User: How does this minibinder sit on its target, the HTH-type transcriptional repressor AseR from Planctomycetota?

Target: MQQFTQITKALSDPTRLRALMTLTDGELCLCQIIDILHLAPSTVSKHMNLLHDAGFLQKRKQGKWQYYKLNPSPTSPAKQLLKLTISSLESEPQILTDRKTRKAVIKQELEVTCECYNR

Starting binder: GKREKIIKELEKLVKKGIKAAEIYKKDPKKKKKAAKELDKIVKKIEKLLEKHKDDPDFKVLLEAFQNLTKGGEPYIMIIAIAALALMMQQL

Modelled complex:
Amino acid sequence: MQQFTQITKALSDPTRLRALMTLTDGELCLCQIIDILHLAPSTVSKHMNLLHDAGFLQKRKQGKWQYYKLNPSPTSPAKQLLKLTISSLESEPQILTDRKTRKAVIKQELEVTCECYNR
Amino acid sequence: GKREKIIKELEKLVKKGIKAAEIYKKDPKKKKKAAKELDKIVKKIEKLLEKHKDDPDFKVLLEAFQNLTKGGEPYIMIIAIAALALMMQQL
Repeated sequence: MQQFTQITKALSDPTRLRALMTLTDGELCLCQIIDILHLAPSTVSKHMNLLHDAGFLQKRKQGKWQYYKLNPSPTSPAKQLLKLTISSLESEPQILTDRKTRKAVIKQELEVTCECYNR
Repeated sequence: GKREKIIKELEKLVKKGIKAAEIYKKDPKKKKKAAKELDKIVKKIEKLLEKHKDDPDFKVLLEAFQNLTKGGEPYIMIIAIAALALMMQQL
């Protein structure tokens, strides 16, 4: 029962839902997510940690870069809620806009993208 | 008993909510009407759970449900109804 409260709290913020949806097409570095969303780095980092703690994401560090991807094997109930969240949001105008921005952001070299946020 | 009657009433509301959610997702002509129906169902669920929140299980259901519904968007109401359905399986 208390696991549901943590999961529903993680899904309660529209901007955090945008952050989640940036990963539906694959893994991203934190700085790429920041560029897509146009939000403060600390705000995006907090969103990613909350999503990770709820069981929606995996994270890995490679060198100085922090990466996130959707959890490939979430446990119930996160599994069902993740699938439903994606299907419910995929047609929303802001999500479609973010997917276009994502395509542009991932074409840029990671070193260039992350330079402003690497302190 | 009383608890079982409340659960059956919640199940009825959830079933209506799932039906409205399917209409919202797949029928552009009925999207506004389905959104209004979802909002109505969400409010009925909240009212029922609020009335019975002296039960610890219903208090937790209400808290988790309201985490999602306070945003007011139809897609989040759909997620809230599905989350409620999953939580009810543990009662």

Model: All structures and binding outcomes here are predicted from modelled complexes, not measured. The binder's third helix lies along the target's N-terminal stretch. Binder Val60 and Leu61 meet target Met1, Glu63 rests against target Thr5, and Leu68 against target Thr8 and Leu11. Binder Asn67 and the Ala64 backbone hydrogen-bond to target Thr8, and Asn67 also bonds to the target's Thr5 backbone. The binder's fourth helix covers a largely hydrophobic patch including target Phe4, Leu81 and Leu84. This design is the initial parent sequence, against which each round is judged until something improves on it.

User: What is the expected binding outcome of the binder replacements Asn67Glu/Gln90Glu?

Model: Probably diminished binding. Glu67 bonds to target Ser12 but gives up asparagine's hydrogen bonds to target Thr5 and Thr8. Binder position 90 stays peripheral, so position 67 is the likelier cause.

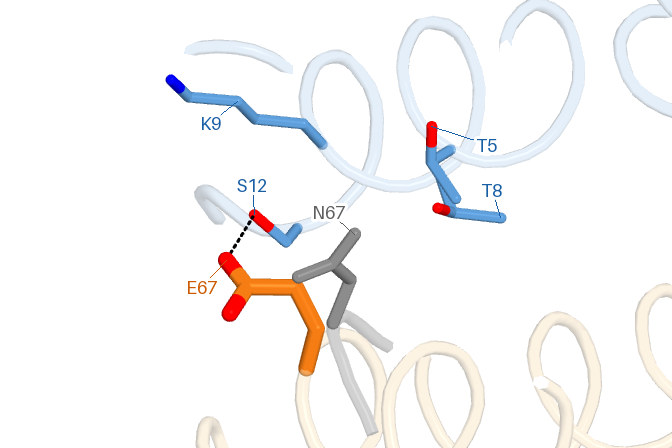
Asn67Glu, with the old side chain gray, the new one orange, and target Thr5, Thr8, Lys9 and Ser12 blue. Dashes in these pictures mark polar contacts in a single prediction; only those that persist from model to model count as bonds in the text.

User: How does Ala64Gln/Ala82Val change affinity for the target?

Model: It is predicted to lower it. Gln64 hydrogen-bonds to target Thr5 and Thr8 while binder Asn67 loses its bonds to them, suggesting that the longer side chain displaces its neighbour. Val82 meets target Leu84, as alanine does.

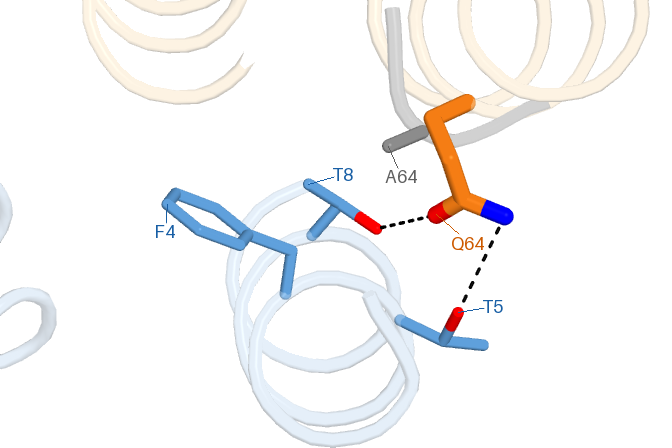
Ala64Gln beside target Phe4, Thr5 and Thr8.

User: Could Asn67Phe/Ile76Val boost binding?

Model: No, it is predicted to reduce binding sharply. No reliable bound arrangement emerges, so the new contacts are unknown. Phenylalanine cannot make asparagine's side-chain hydrogen bonds, which may matter more than shortening Ile76, a residue that only grazes target Leu11 and Leu17.

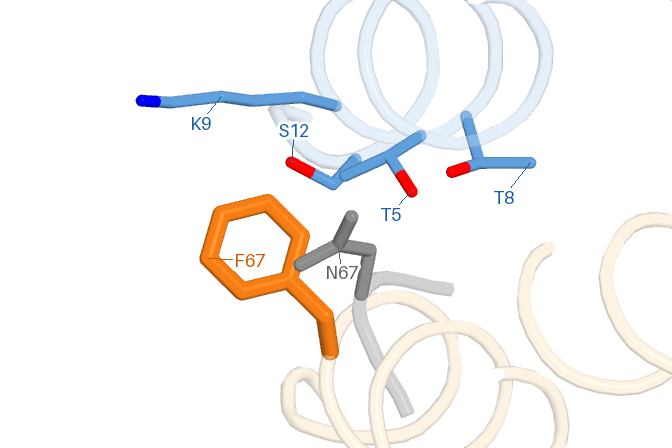
Asn67Phe beside target Thr5, Thr8, Lys9 and Ser12.

User: Could Asn67Ile give the binder a tighter hold?

Model: No, a much looser hold is predicted. Isoleucine only brushes target Thr8, Lys9 and Ser12, and the binder's Ala64 backbone also loses its bond to Thr8. This lone replacement suggests that asparagine's amide helps seat the third helix.

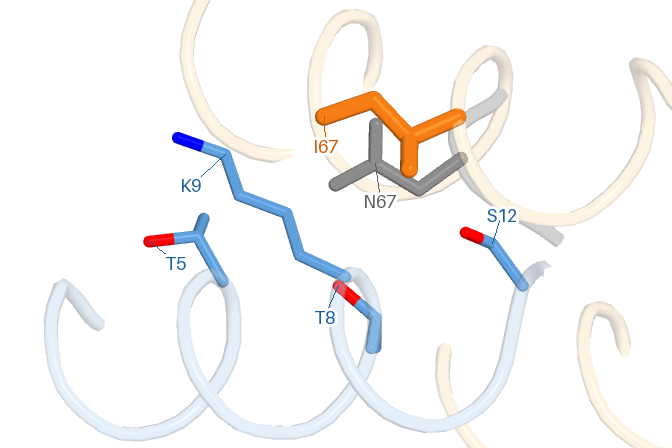
Asn67Ile with target Thr5, Thr8, Lys9 and Ser12.

User: Evaluate Leu68Ser: better binder, worse binder, or equivalent?

Model: Predicted to be equivalent, so the parent sequence stays. Small, polar serine gives up leucine's packing against target Thr8 and Leu11. Gains elsewhere may compensate: binder Ile79 reaches target Leu11, and binder Tyr24 hydrogen-bonds to target Glu92.

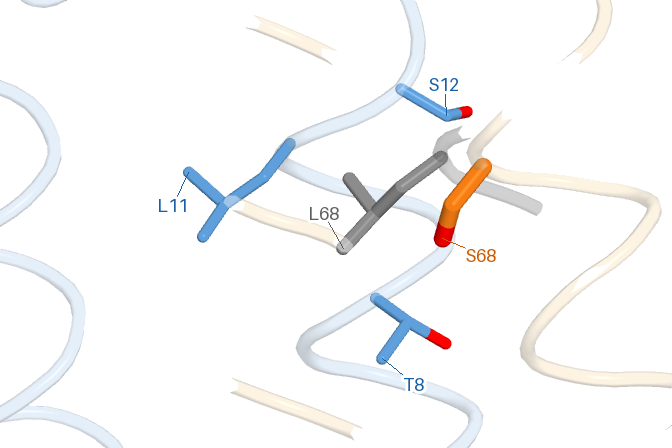
Leu68Ser beside target Thr8, Leu11 and Ser12.

User: Does the Asn67Tyr/Ile79His variant still hold onto the target as well as before?

Model: No, it is expected to hold on far less well. Tyr67 keeps only the contact with target Lys9. In the fourth helix, His79 trades isoleucine's contacts with target Leu84 and Ser88 for target Leu11 and a hydrogen bond to Thr85, apparently too little to offset the losses.

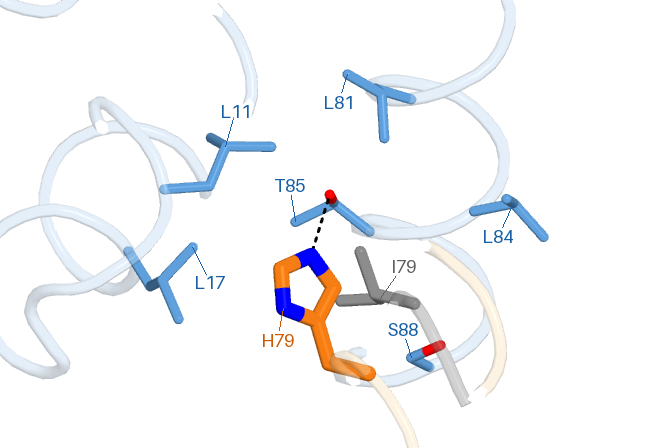
Ile79His among target Leu11, Leu84, Thr85 and Ser88.

User: What binding outcome is expected from Leu68Trp/Ala83Tyr?

Model: Probably diminished binding. Tyr83 extends beyond target Leu81 to Leu11, Leu84 and Thr85, while Trp68 bonds to target Thr8 but leaves Leu11. Binder Ala64 and Asn67 lose hydrogen bonding, so the added bulk may shift the third helix.

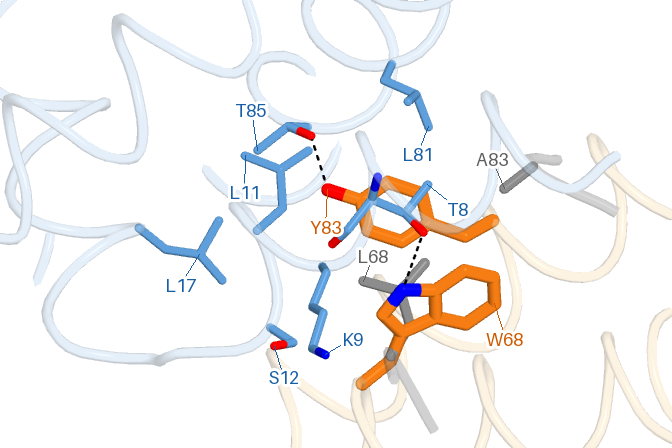
Leu68Trp/Ala83Tyr with target Thr8, Leu11, Leu81 and Thr85.

User: How does Asn67Asp/Gln90Ala change affinity?

Model: It is expected to lower it greatly. Asp67 merely skims target Ser12, and Ala90 remains marginal near target Phe4. Aspartate matches asparagine in size but lacks its hydrogen-bond donor, which could explain the lost bonds to target Thr5 and Thr8.

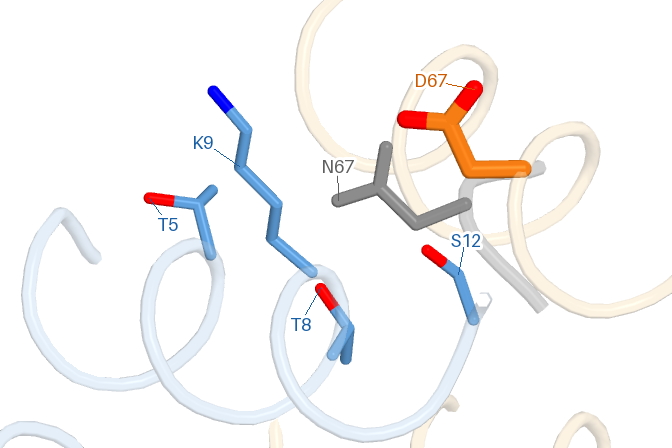
Asn67Asp near target Thr5, Thr8, Lys9 and Ser12.

User: Could Ala64Met/Met87Ile strengthen binding?

Model: No, it is predicted to reduce binding. Both positions still meet target Phe4, but Met64 lies against target Thr8 without alanine's backbone bond, and binder Asn67 loses its bond to target Thr5. Room at position 64 seems limited.

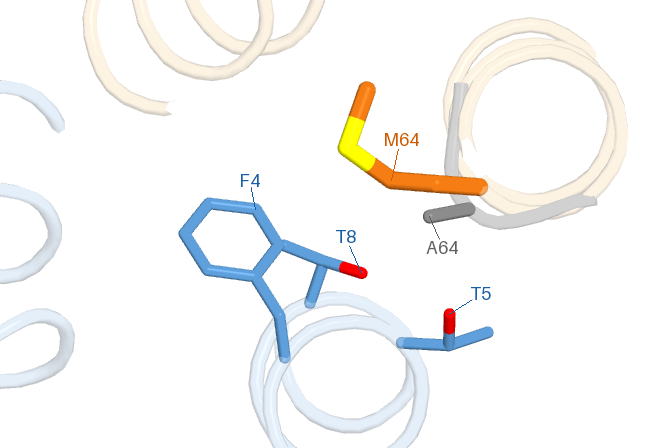
Ala64Met beside target Phe4, Thr5 and Thr8.

User: Could Glu63His/Met87Ile tighten the hold?

Model: No, the modelled hold is far looser. Ile87 keeps contact with target Phe4, but His63 loses glutamate's contact with target Thr5, and the hydrogen bonds from binder Ala64 and Asn67 disappear. Neither replacement appears alone, so their shares are unclear.

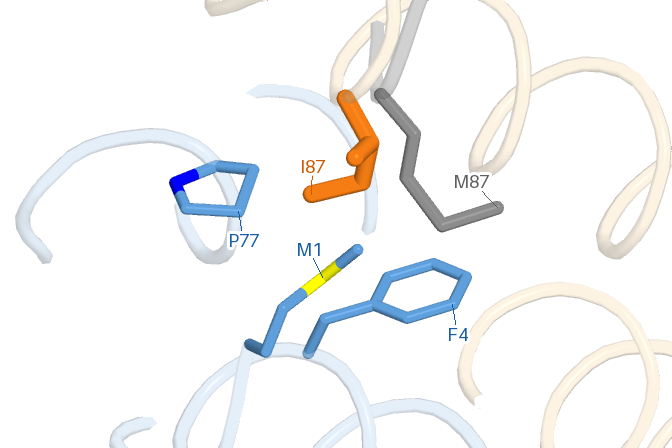
Met87Ile with target Met1, Phe4 and Pro77.

User: Evaluate Val60Leu: better, worse, or equivalent?

Model: It is expected to be equivalent, and it is not carried forward. Leucine makes the same hydrophobic contact with target Met1 as valine, and the other contacts stay as they are.

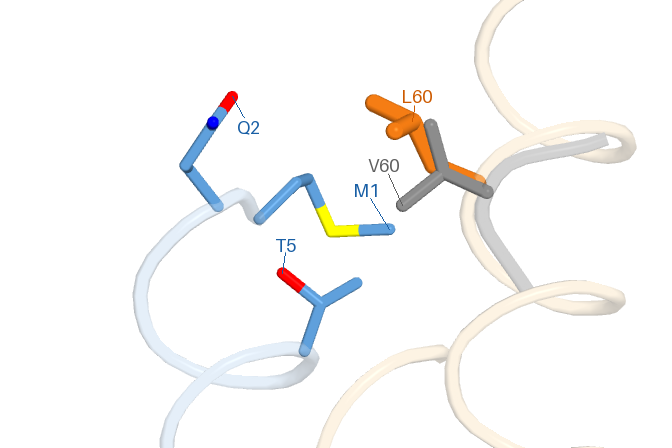
Val60Leu beside target Met1, Gln2 and Thr5.

User: Does Glu63Asp/Asn67Asp hold on as well as the parent sequence?

Model: No, it is predicted to hold on less well. The shorter Asp63 has no lasting contact with target Thr5, and Asp67 again swaps asparagine's hydrogen bonds for a faint touch on target Ser12.

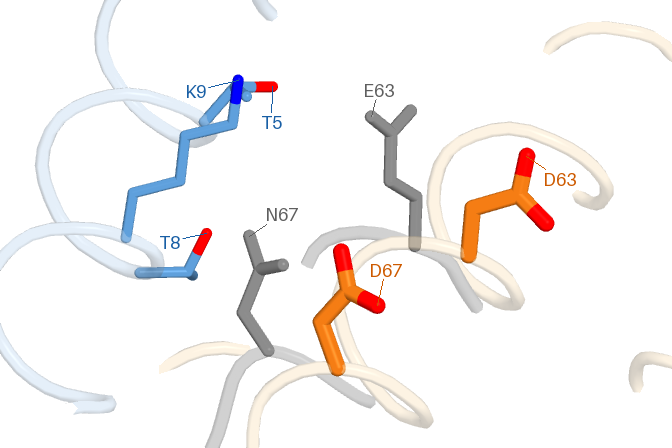
Glu63Asp/Asn67Asp near target Thr5, Thr8 and Lys9.

User: What is the expected outcome of Glu63Ser/Asn67Thr?

Model: Probably diminished binding. Ser63 loses touch with target Thr5, and Thr67 only grazes target Thr8, Lys9 and Ser12. Threonine can donate a hydrogen bond, but it seems to lack the amide's reach and geometry.

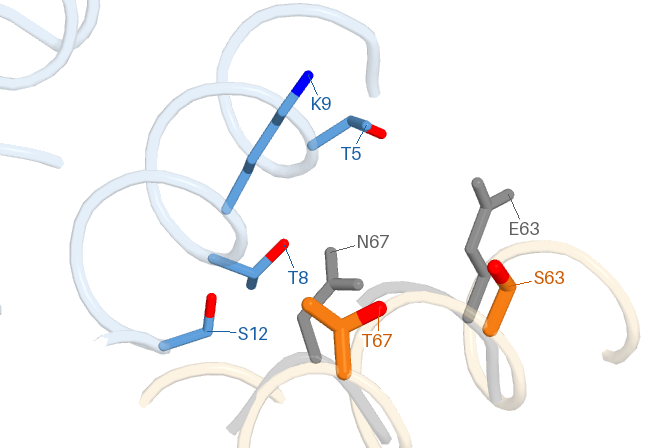
Glu63Ser/Asn67Thr with target Thr5, Thr8, Lys9 and Ser12.

User: How does Asn67Tyr alone change affinity?

Model: The computed affinity drops steeply. The ring rests against target Lys9 without bonding to target Thr5 or Thr8. This replacement therefore causes a large predicted loss even without Ile79His.

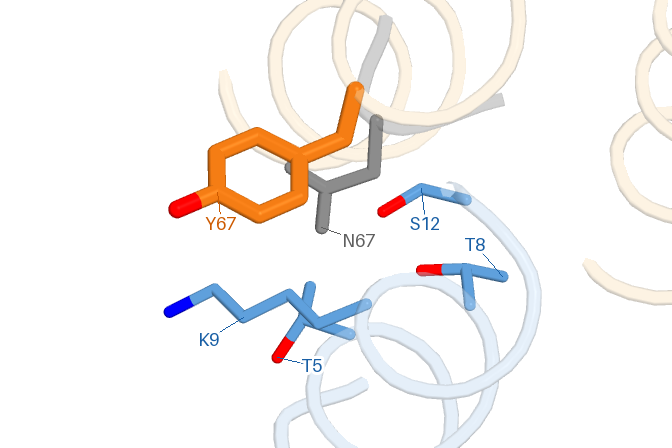
Asn67Tyr beside target Thr5, Thr8, Lys9 and Ser12.

User: Could Val60Ile/Ile78Pro boost binding?

Model: Yes, it is expected to boost binding, and this becomes the parent sequence. Ile60 still meets target Met1, while Pro78, like isoleucine, only brushes target Ser88. Elsewhere, binder Lys31 gains a salt bridge to target Glu92. Proline can bend a helix and may adjust the fit, but the local contacts do not explain the gain or show which replacement supplies it.

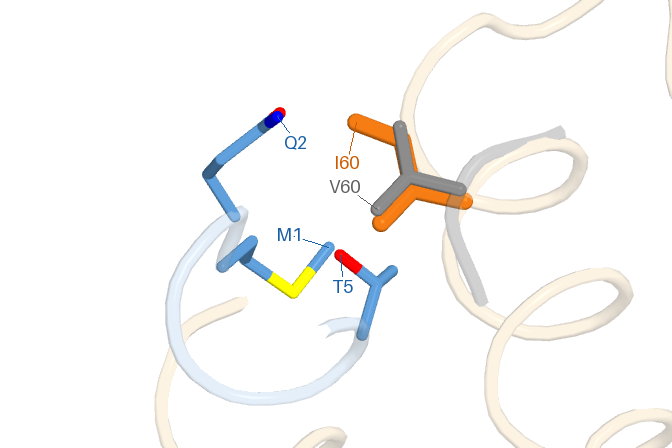
Val60Ile near target Met1, Gln2 and Thr5.

User: Could Lys25Ile give this parent sequence a tighter hold?

Model: Yes, a much tighter hold is predicted, and the replacement is kept. Lysine, in the binder's first helix, touches target Ser88; isoleucine covers Ser87 too. Binder Tyr75 gains a backbone hydrogen bond with target Ser88, and binder Ile79 and Ala83 regain contacts with target Leu84 and Leu81. A compact, uncharged side chain seems to settle better at this edge, although binder Asn67 loses its bond to target Thr5.

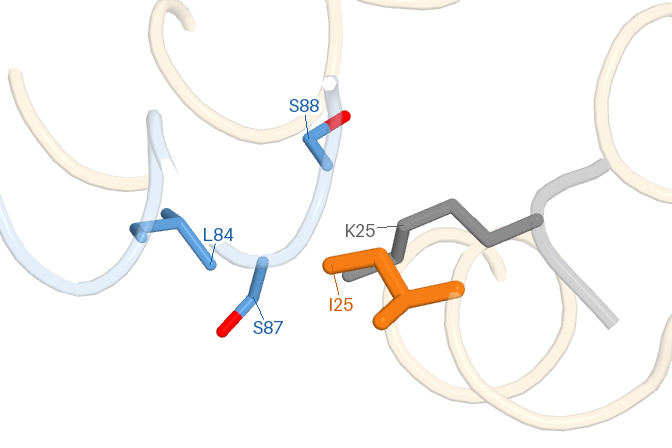
Lys25Ile beside target Leu84, Ser87 and Ser88.

User: Evaluate Leu68Met: better, worse, or equivalent?

Model: Predicted to be a worse binder, so leucine stays. Methionine keeps contact with target Thr8 but not Leu11, and binder Ala64 and Asn67 stop bonding to target Thr8. Since serine is tolerated here, the disturbed hydrogen bonding may matter more than the lost packing.

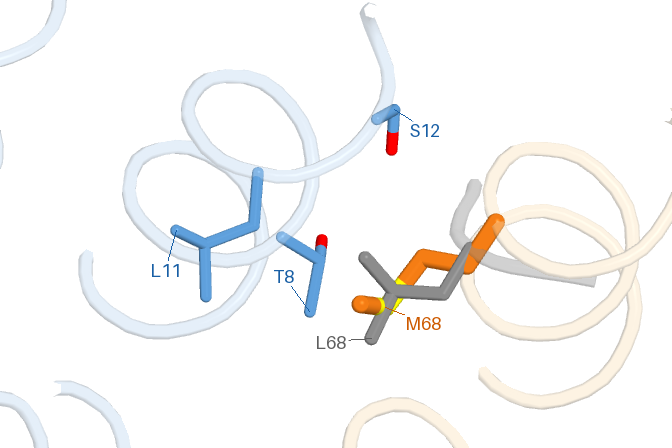
Leu68Met with target Thr8, Leu11 and Ser12.

User: Does Ile76Phe/Ala82Lys hold onto the target as well as before?

Model: Yes, it is predicted to hold on even better, so both replacements join the parent sequence. Where isoleucine hardly reaches the target, the Phe76 ring lies against target Ser12, Pro14 and Leu17. Lys82 firms up alanine's faint contacts with target Leu81 and Leu84, presumably through its long hydrocarbon stem. Binder Asn67 also regains its bond to target Thr5. Either replacement, or both, could supply the gain.

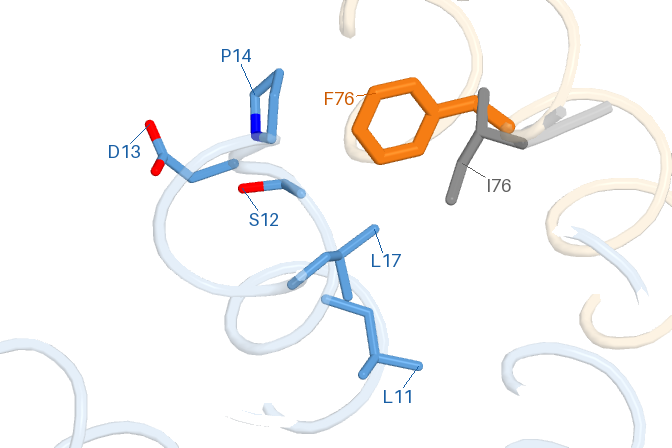
Ile76Phe among target Leu11, Ser12, Pro14 and Leu17.

User: Which design comes out best overall?

Model: The one carrying Lys25Ile/Val60Ile/Ile76Phe/Ile78Pro/Ala82Lys, which has a confidently modelled interface and is predicted to bind far better than the starting design.

Its sequence: GKREKIIKELEKLVKKGIKAAEIYIKDPKKKKKAAKELDKIVKKIEKLLEKHKDDPDFKILLEAFQNLTKGGEPYFMPIAIKALALMMQQL

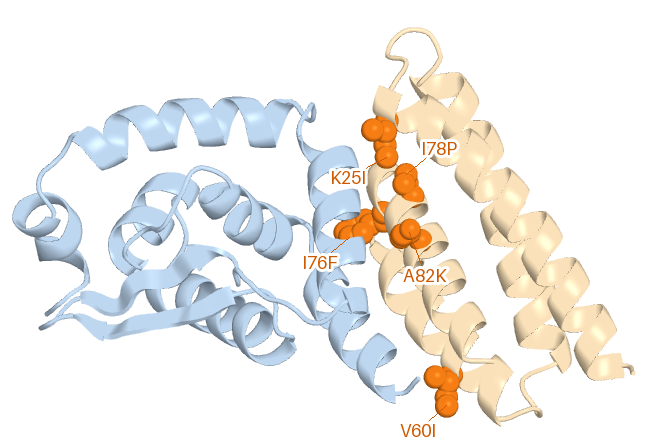
The whole final complex, with the target pale blue, the binder pale orange, and side chains that differ from the start as orange spheres.

User: What does this target want from a binder?

Model: The predictions favor a precise polar anchor surrounded by packing. On the binder's third helix, that means Asn67 bonding to target Thr8 and the Thr5 backbone, with small Ala64 and long Glu63 alongside. An aliphatic residue at binder position 60 covers target Met1, while position 68 accepts leucine or serine.

Around that anchor, they favor hydrophobic Ile25 against target Ser87 and Ser88, the clearest single gain. Aromatic Phe76 near target Pro14 and long Lys82 across target Leu81 and Leu84 are supported only as a pair, as are Ile60 and Pro78. Binder Tyr75, Ile79, Leu86 and Met87 supply further packing, and Lys31 pairs with target Glu92.

Above all, the predictions favor leaving Asn67 alone, since acidic, aromatic and branched substitutes all accompany losses. More tentatively, they argue against replacing Glu63 or enlarging positions 64 and 68, where new contacts come at the expense of the anchor's hydrogen bonds.